Interviewer: The target is the preprotein translocase subunit SecB from Bacteroidia, possibly one domain of it: MEEQDKLESGFQINNMILLESSFKRINNVSFGDNIGNDLSINVDVNVKDKTIIVAEEVSVVQKFQETEQVNIKVKMVGIFDVIGNSTITDLNEFGRVNGAAIIFPYIREHITNLSLKGGIGPILLPPVNFTKLKQE

The starting design is an antibody Fv: VH: QVQLVQSGAEVKKPGASVKVSCKASGYSSDIQIIHWVRQAPGQGLEWMGYIILEYGVAKYNEKFKGKATMTSDTSASTAYMELSSLRSDDTAVYYCARRYEDSFALYYWGQGTTVTVSS VL: DIVMTQSPSTLSASVGDRVTITCKASQSIDDDLAWYQQKPGKAPKLLISDASKLQSGVPSRFSGSGSGTEFTLTISSLQPDDFATYFCQQYYKFPWTFGQGTKLEIK

Predicted starting complex, target first:
């Protein structure tokens, strides 16, 4: 009982849904030095009832010598049910930080999977501190 | 003004299925959550679950898993609940309901749909 | 699941009486409690949210109090329109659960 309470968060996971999965590459990708991966993350939070809906989109654009050769976009929605009483502001912050952090590893794995299947080697997204990821 | 309008009463035989609809109108939010609540004759209220209309994602009270299937038509702002393998103890009034503004309590209620299961 | 237990199950009272209906939760639900009124053949009507917040259009003779595990609905001076069944409901944690109801009858 007490150990169970210590492990529970302020919300429960209802579902996570893959909304978009795209991988595009040119026919002949280049390997070696001069390859860069541009990562962008967008998190949109909507609080309804006792439910936090978090849409997380991660894009990776790989360039060789400033020319795009791989484009990956993955979007997932996490649906979290709230336990207890909280303000709308607090629920939005939980969605933006905790919800996004819960979804991110699933997107990371999916992108690695896509890049491996795409024959370009694994792309492994770095850790992200969502407390420091500011959105407008 | 928000209104929840439900489909009409149904009489079914045991083993059949039934699909109840709940059309939401007058709401300005882009995401809607509809709750389903049942009430057997002369009995109390039971929360069955909710559905998020935009995504068609439901959460079920464990008691009703396998009995109820919640779906939605986002373009029609309509929630559906299908009850399968009907038994006489599924006879009840089925309500859809939703919250108002910043309260989580259920302020808006449909008129109820009576489902009668009899041989 | 959080069990909500109402008492009494039936309450007989006269117009003008002060009545109190009690709702007990099997665990703390903070103030995540609503009270509903239901008349025969009608959908429930929300009276009180957050244990004590009176809804717009509900007469001021209705009041709610409590937090944690014990809650009360009070009608200060009973009117003929108040004879109905009353339900409490917690929304602290899914699954949401209702009390079994209290039927308020005319004496």
């Amino acid at each position: 009982m007490e150990e169970q309470d210590k492990l529970e968060s302020g919300f429960q996971i209802n579902n996570m849904i893959l909304l978009e999965s795209s991988f595009k590459r040119i026919n002949n990708v280049s390997f070696g030095d001069n390859i860069g991966n541009d990562l962008s993350i967008n998190v949109d939070v909507n609080v309804k009832d006792k439910t936090i809906i978090v849409a997380e989109e991660v894009s990776v654009v790989q360039k060789f010598q400033e020319t795009e050769q791989v484009n990956i976009k993955v979007k997932m929605v996490g649906i979290f049910d709230v336990i207890g009483n909280s303000t709308i502001t607090d629920l939005n912050e939980f969605g933006r930080v905790n919800g996004a952090a819960i979804i991110f590893p699933y997107i990371r794995e999916h992108i690695t999977n896509l890049s491996l299947k795409g024959g370009i080697g694994p792309i492994l997204l770095p850790p992200v501190n969502f407390t420091k990821l500011k959105q407008e | 003004q928000v209104q929840l309008v439900q489909s009409g009463a149904e009489v079914k035989k045991p083993g059949a299925s039934v699909k109840v609809s709940c059309k939401a109108s007058g709401y300005s939010s882009d995401i809607q959550i509809i709750h389903w609540v049942r009430q057997a004759p002369g009995q109390g209220l039971e929360w069955m679950g909710y559905i998020i209309l935009e995504y068609g994602v439901a959460k079920y009270n464990e008691k009703f898993k396998g009995k109820a299937t919640m779906t939605s038509d986002t373009s029609a702002s309509t929630a559906y609940m299908e009850l399968s393998s009907l038994r006489s103890d599924d006879t009840a009034v089925y309500y859809c309901a939703r919250r108002y503004e910043d309260s989580f309590a259920l302020y808006y209620w449909g008129q109820g749909t009576t489902v009668t299961v009899s041989s | 699941d959080i069990v909500m237990t109402q008492s009494p199950s039936t309450l007989s009272a006269s117009v003008g009486d002060r009545v109190t209906i009690t709702c007990k939760a099997s665990q703390s639900i903070d103030d995540d409690l609503a009270w509903y009124q239901q008349k025969p053949g009608k959908a429930p009507k929300l009276l009180i949210s957050d244990a004590s917040k009176l809804q717009s259009g509900v007469p001021s003779r209705f009041s709610g109090s409590g937090s944690g595990t014990e809650f009360t609905l009070t009608i200060s001076s009973l009117q003929p329109d108040d004879f109905a069944t009353y339900f409490c409901q917690q929304y602290y944690k899914f699954p949401w659960t209702f009390g079994q109801g209290t039927k308020l009858e005319i004496k």

How does it sit?

Designer: H: and L: mark the heavy and light chains, target residues have no prefix, and numbering is sequential along each chain. CDR-H2 covers a hydrophobic patch of strand residues, I17, L19, I53, V77 and I79, and makes polar contacts with N14 and D81. CDR-H1 lies against N46 and K48, CDR-H3 meets the loop carrying D49 and K50, and the light chain holds K50 and the loop from I83 to N85. All structures and outcomes here are computed predictions, untested by experiment.

Interviewer: L:D32 forms a salt bridge with K50 and touches N85, while L:Y92 rests on I83 and G84. Does L:D32K with L:Y92N improve binding, or is it a liability?

Designer: It's a major predicted liability, and no reliable pose emerges. Lysine probably repels K50, and asparagine offers the loop less surface, but their effects can't be separated.

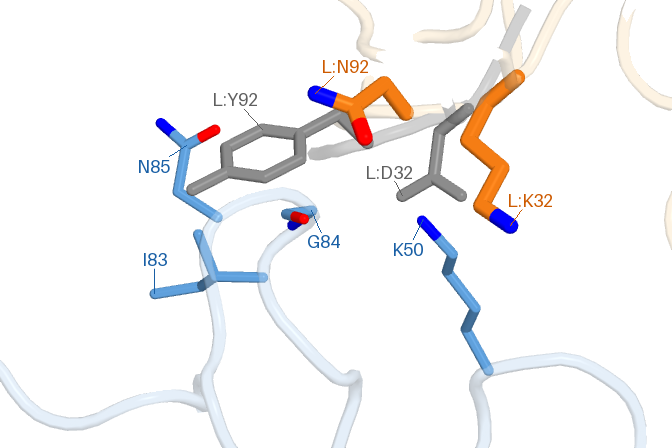
L:Y92N and L:D32K near K50, I83, G84 and N85, with old side chains gray, new ones orange and target residues blue. Throughout, dashed lines are the polar contacts of just the one model drawn; a bond that most other predictions lack is treated as absent in the text.

Interviewer: H:Y55 covers L19, I53 and V77, and H:K59 pairs with D81. How does H:Y55V with H:K59H look for binding?

Designer: Poor; predicted binding deteriorates sharply, leaving the placement uncertain. Valine may be too short to span the patch, and mostly neutral histidine is a weak substitute in a salt bridge.

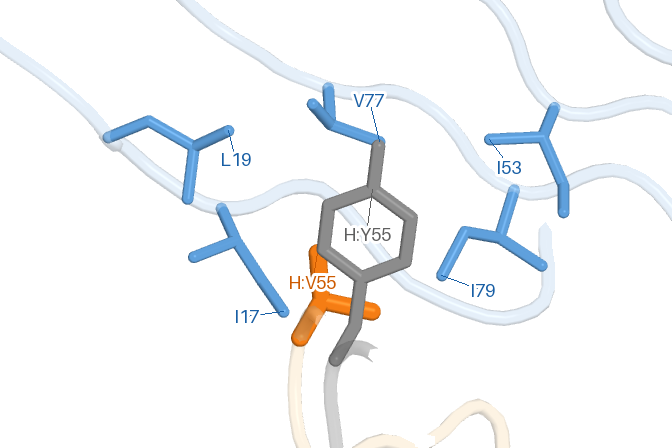
H:Y55V with target residues I17, L19, I53, V77 and I79.

Interviewer: L:D30 only grazes N85, close to where L:D32 pairs with K50. Do L:D30R and L:D32G compromise recognition?

Designer: Yes, modelled recognition is badly compromised, with no dependable pose. Removing two acids and adding arginine plausibly makes CDR-L1 unwelcoming to K50, and glycine may also loosen that CDR.

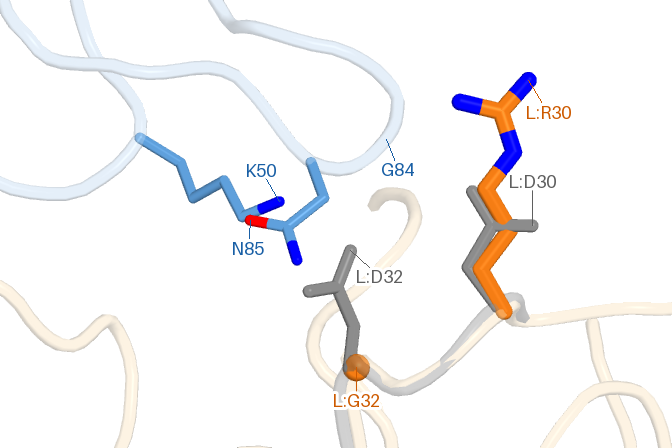
L:D30R and L:D32G laid onto the parent's pose, near K50, G84 and N85.

Interviewer: H:Y50 hydrogen-bonds to N14 and D81, and H:I52 sits against I53 and I79. Will the target be bound less tightly after H:Y50S and H:I52D?

Designer: Yes, less tightly in the prediction, and the new contacts are unclear. Serine probably can't reach tyrosine's partners, while aspartate would bring a charge onto a hydrophobic surface.

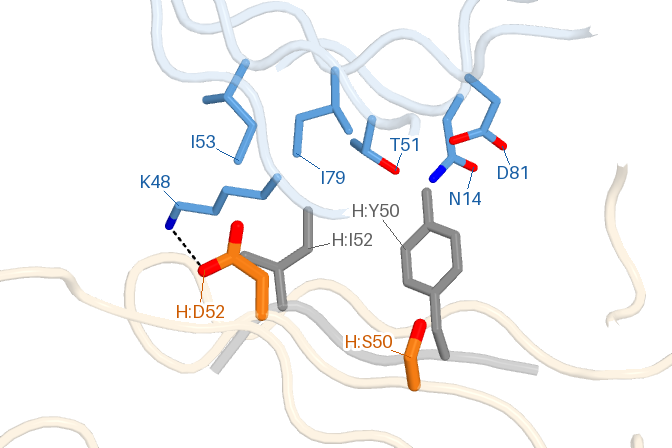
H:I52D and H:Y50S among N14, K48, T51, I53, I79 and D81.

Interviewer: H:D30 has no consistent target contact, and H:A58 just brushes N14. Can a design with H:D30P and H:A58Y out-bind the parent sequence, still our starting one?

Designer: No, it's predicted to fall far short, without settling into a clear pose. The old contacts don't explain this. Proline might distort CDR-H1, or tyrosine might crowd its surroundings.

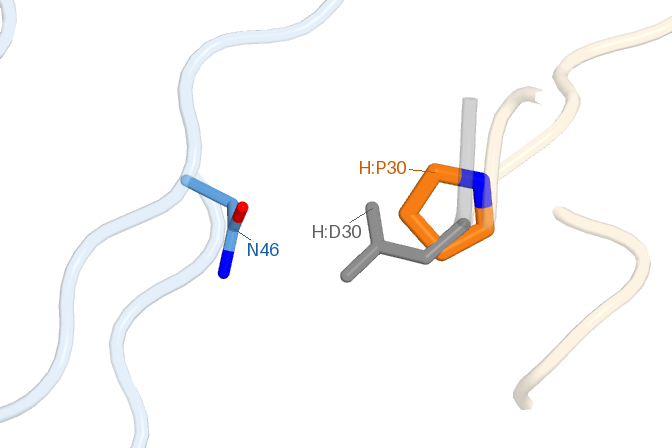
H:D30P with target residue N46.

Interviewer: H:F104 lies against D49 and K50, and L:F94 against K50 and D81. Evaluate H:F104H with L:F94Y: better binder, worse binder, or equivalent?

Designer: A better predicted binder, so this becomes the parent sequence. H:H104 still touches K50, and L:Y94 stays on D81 while gaining a backbone hydrogen bond with Q12. H:K59 trades its D81 salt bridge for contact with N14, H:H35 loses a hydrogen bond to D49, and H:R98 comes near the similarly charged K48. More polar rings may suit these charged surroundings, though neither replacement can be credited alone.

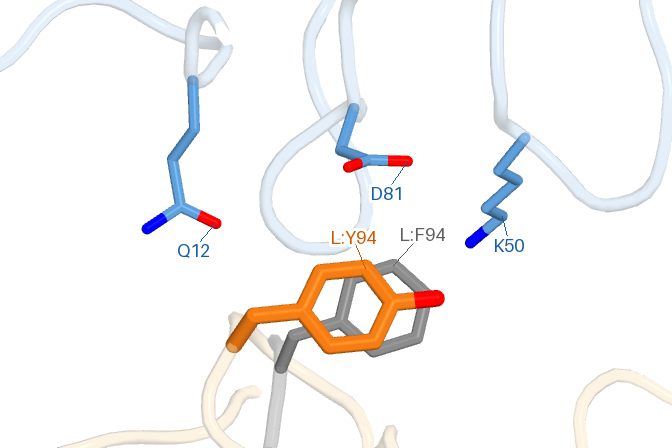
L:F94Y beside Q12, K50 and D81.

Interviewer: In this parent, L:D32 touches G84, while L:K93 pairs with E8 and contacts I83. Are L:D32E and L:K93I an improvement or a liability?

Designer: Neither; they're neutral for predicted binding and aren't kept. L:E32 forms a salt bridge with K50 and bonds to the N85 backbone, and L:I93 touches Q12 and I83. H:K59 regains D81, and L:Y91 gains a backbone hydrogen bond with K50. These gains may simply offset the lost E8 pairing.

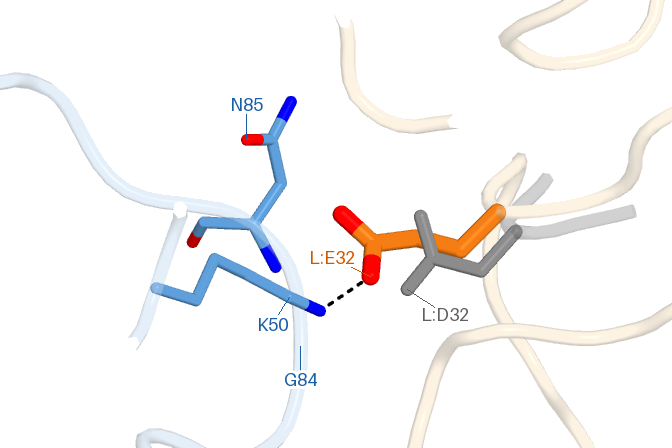
L:D32E beside K50, G84 and N85.

Interviewer: H:V57 lies over N15, I17 and I79, and L:Y94 contacts Q12 and D81. How do H:V57H and L:Y94Q look?

Designer: Poor; computed binding deteriorates greatly. Yet H:H57 keeps those neighbours and adds a hydrogen bond to N15, while L:Q94 bonds to D81 but loses Q12. The new bonds may not repay the cost of putting histidine against two isoleucines or removing the aromatic ring from CDR-L3.

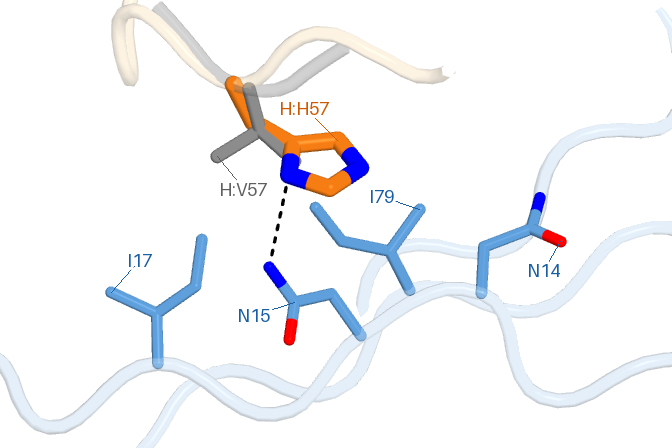
H:V57H among N14, N15, I17 and I79.

Interviewer: H:R99 leans on D49 and bonds to its backbone, and L:K93 still contacts E8 and I83. Does H:R99F with L:K93I compromise recognition?

Designer: No, predicted recognition improves, and both enter the parent sequence. H:F99 stays against D49 and L:I93 against I83. Hydrogen bonds link H:S29 to K48 and L:Y91 to K50, H:K59 pairs with D81, and H:R98 is no longer close to K48. Less positive charge near the target's lysines may help. The earlier neutral design containing L:K93I hints that H:R99F matters more, but doesn't isolate it.

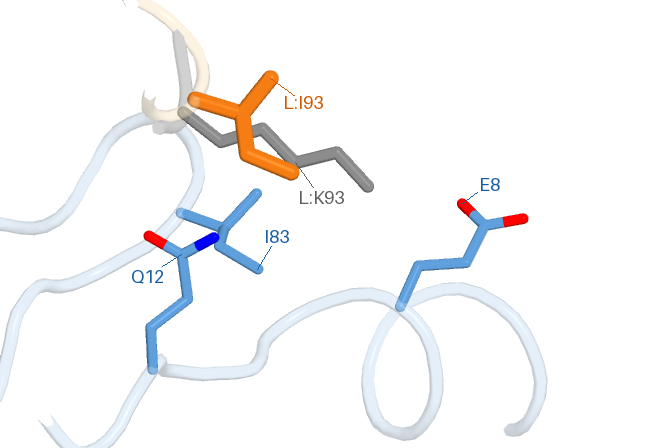
L:K93I with target residues E8, Q12 and I83.

Interviewer: H:I31 nestles among N46, K48 and I53, and H:F99 touches D49. Will the target be held less tightly after H:I31S and H:F99H?

Designer: Yes, weaker binding is expected. H:S31 bonds to N46 and still touches K48, but loses I53. H:H99 remains on D49, which gains a hydrogen bond from H:H104. Nonpolar bulk at one or both positions seems worth more than these polar additions.

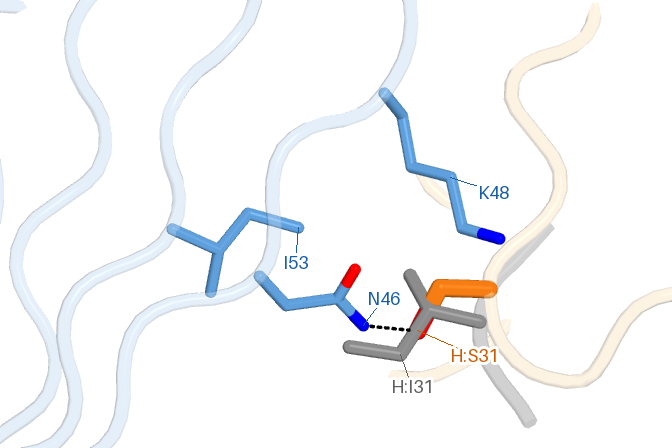
H:I31S beside N46, K48 and I53.

Interviewer: Take H:I31 again, with those same three neighbours, and L:Y91, with its backbone bond to K50. Can H:I31L with L:Y91A out-bind the parent sequence?

Designer: No, it ties in the prediction, so the parent stays. Leucine keeps all three contacts, alanine keeps the backbone bond, and L:D50 takes over from L:D31 in bonding to N85. This suggests that a similar hydrophobe serves at H:31 and that the L:Y91 ring is dispensable.

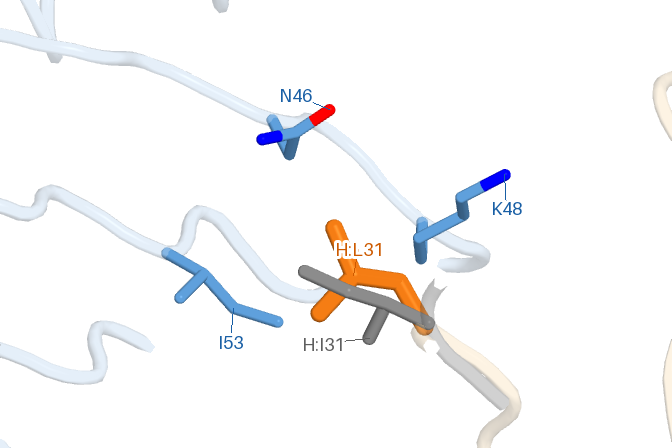
H:I31L beside N46, K48 and I53.

Interviewer: H:Y50 bonds to N14 and D81, whereas H:H104 now only skims K50. Do H:Y50V and H:H104E make a better, worse or equivalent binder?

Designer: A much worse binder as modelled, with no trustworthy pose. Valine can't make tyrosine's side-chain hydrogen bonds, and glutamate may be repelled by D49 despite the nearby K50. Both designs lacking H:Y50 suffer, although each carries a second replacement.

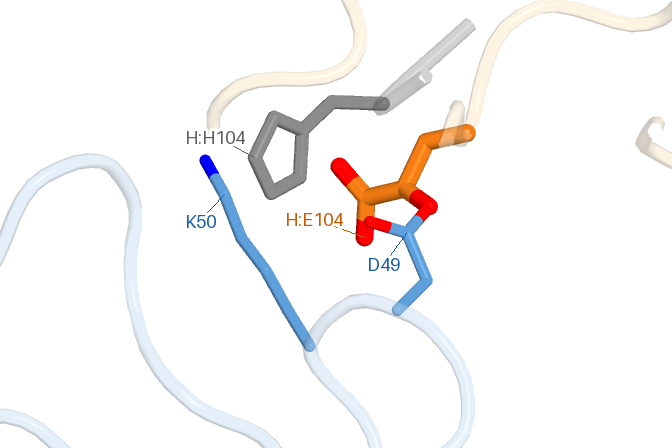
H:H104E with target residues D49 and K50.

Interviewer: H:K59 touches N14 and pairs with D81, and H:H104 has that glancing contact with K50. Does H:K59H with H:H104L help, or is it a liability?

Designer: It's a liability for predicted binding. H:H59 hydrogen-bonds to N14 but gives up the salt bridge, and H:L104 contacts D49 and K50. Elsewhere, H:S29 and H:I31 lose their hold on K48, and L:D31 loses its bond to N85. Together these losses probably outweigh the gains.

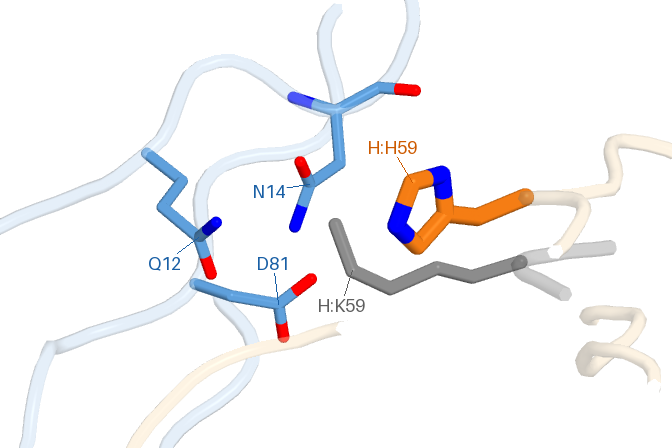
H:K59H near Q12, N14 and D81.

Interviewer: H:F99 rests on D49, and L:D32 now pairs with K50 and bonds to N85. How does H:F99L with L:D32E look?

Designer: Unremarkable, with computed binding about unchanged, and neither is kept. Leucine still contacts D49, and glutamate retains the salt bridge while touching G84 and N85, though L:D31 loses its N85 bond. Preserving a hydrophobe at one position and an acid at the other appears sufficient.

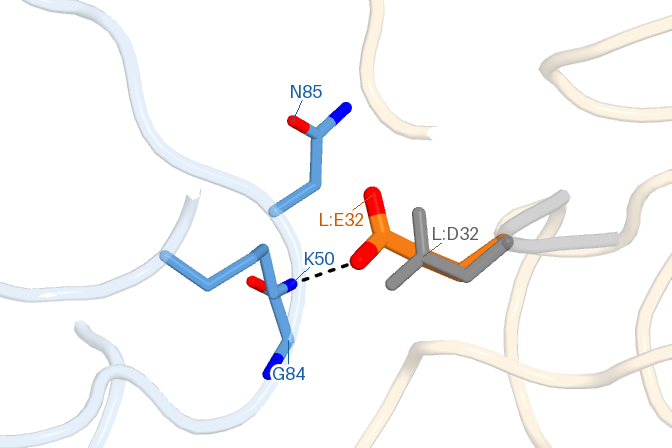
L:D32E with target residues K50, G84 and N85.

Interviewer: H:K59 contacts N14 and D81, and L:Y91 has its backbone bond to K50. Do H:K59N and L:Y91E compromise recognition?

Designer: No, predicted recognition is essentially unaffected, and the parent sequence stands. H:N59 hydrogen-bonds to D81, and L:E91 preserves the backbone bond. H:V57 also gains contact with I17, and L:D32 with G84. The D81 salt bridge therefore seems replaceable, at least in this combination.

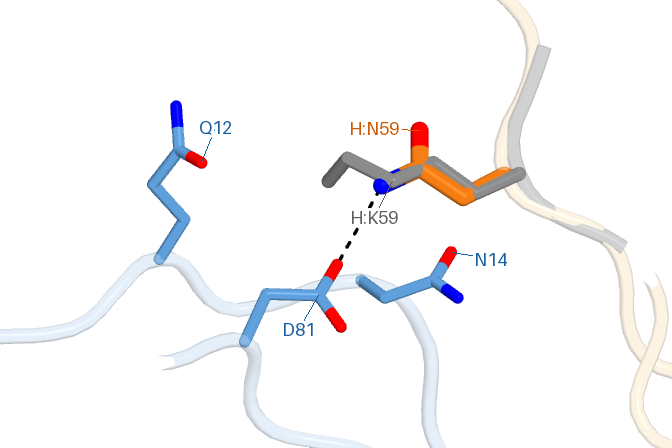
H:K59N near Q12, N14 and D81.

Interviewer: In CDR-H3, H:F99 contacts D49 and H:H104 scarcely reaches K50. Will binding be less tight after H:F99D and H:H104F?

Designer: Yes, it's predicted to be less tight. H:D99 puts its negative charge beside D49. H:F104 contacts D49, K50 and the target's L91, and other contacts appear, including H:D102 with I88. Repulsion may outweigh that extra packing, though this also reverses a replacement from an earlier improvement.

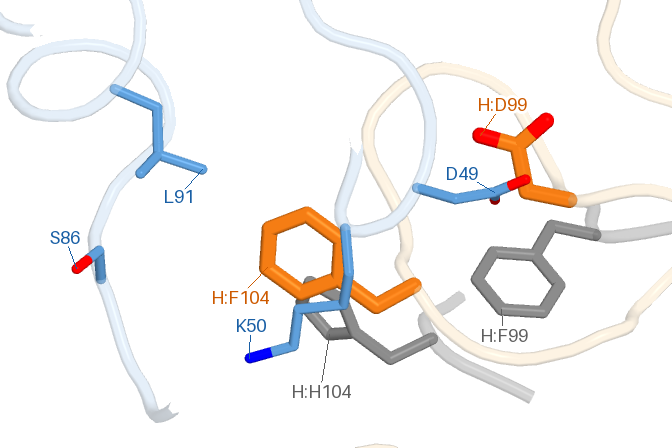
H:H104F and H:F99D with target residues D49, K50, S86 and L91.

Interviewer: H:Y55 spans I17, L19, I53 and V77. L:Y92 lies on I83 and G84, bonding to G84 backbone to backbone. Can H:Y55G with L:Y92E out-bind the parent sequence?

Designer: No, its expected binding falls far short, and its placement is unresolved. Glycine would leave the hydrophobic patch uncovered, and glutamate is probably a poor partner for I83. Either loss could dominate.

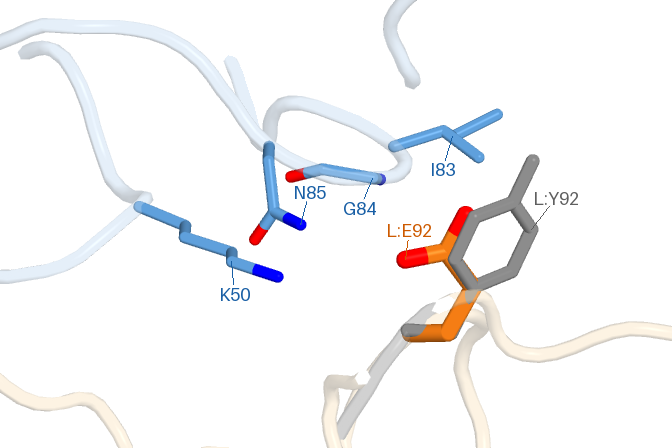
L:Y92E laid onto the parent's pose, near K50, I83, G84 and N85.

Interviewer: Which design comes out best overall?

Designer: The one carrying H:R99F, H:F104H, L:K93I and L:F94Y. It's predicted to bind far better than the start, with moderate confidence in the modelled interface. Its sequence is: VH: QVQLVQSGAEVKKPGASVKVSCKASGYSSDIQIIHWVRQAPGQGLEWMGYIILEYGVAKYNEKFKGKATMTSDTSASTAYMELSSLRSDDTAVYYCARFYEDSHALYYWGQGTTVTVSS VL: DIVMTQSPSTLSASVGDRVTITCKASQSIDDDLAWYQQKPGKAPKLLISDASKLQSGVPSRFSGSGSGTEFTLTISSLQPDDFATYFCQQYYIYPWTFGQGTKLEIK

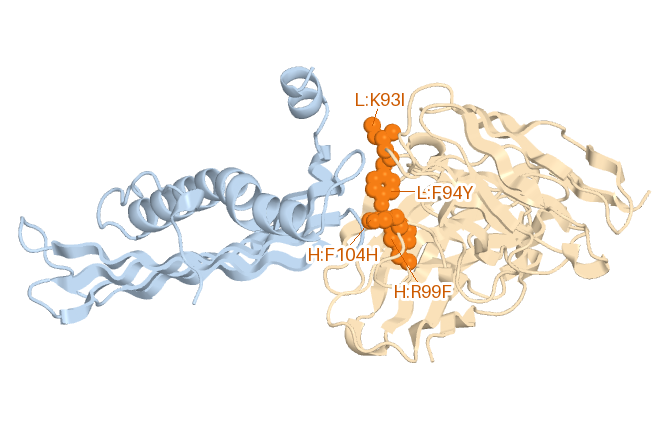
The whole final complex, with the target pale blue, the binder pale orange and side chains that differ from the start as orange spheres.

Interviewer: What does this target want from a binder?

Designer: The replacements come in pairs, so preferences at single positions are inferences. The predictions favor substantial hydrophobic side chains over the strands: isoleucine or leucine at H:31, isoleucine at H:52 and tyrosine at H:55. Around D81, they favor tyrosines at H:50 and L:94, with a hydrogen-bond donor such as lysine or asparagine at H:59.

For the target's loops, they favor phenylalanine or leucine at H:99 against D49, histidine at H:104, and an acid at L:32 facing K50. L:Y92 and L:I93 cover I83, while L:91 keeps its backbone bond with quite different side chains.

They disfavor positive charge in CDR-L1 near K50, acids beside D49 or on the hydrophobic patch, and shrinking the tyrosines at H:50, H:55, L:92 or L:94. Proline or added bulk at the edge of the site can also be costly, and extra hydrogen bonds alone are no assurance of better predicted binding.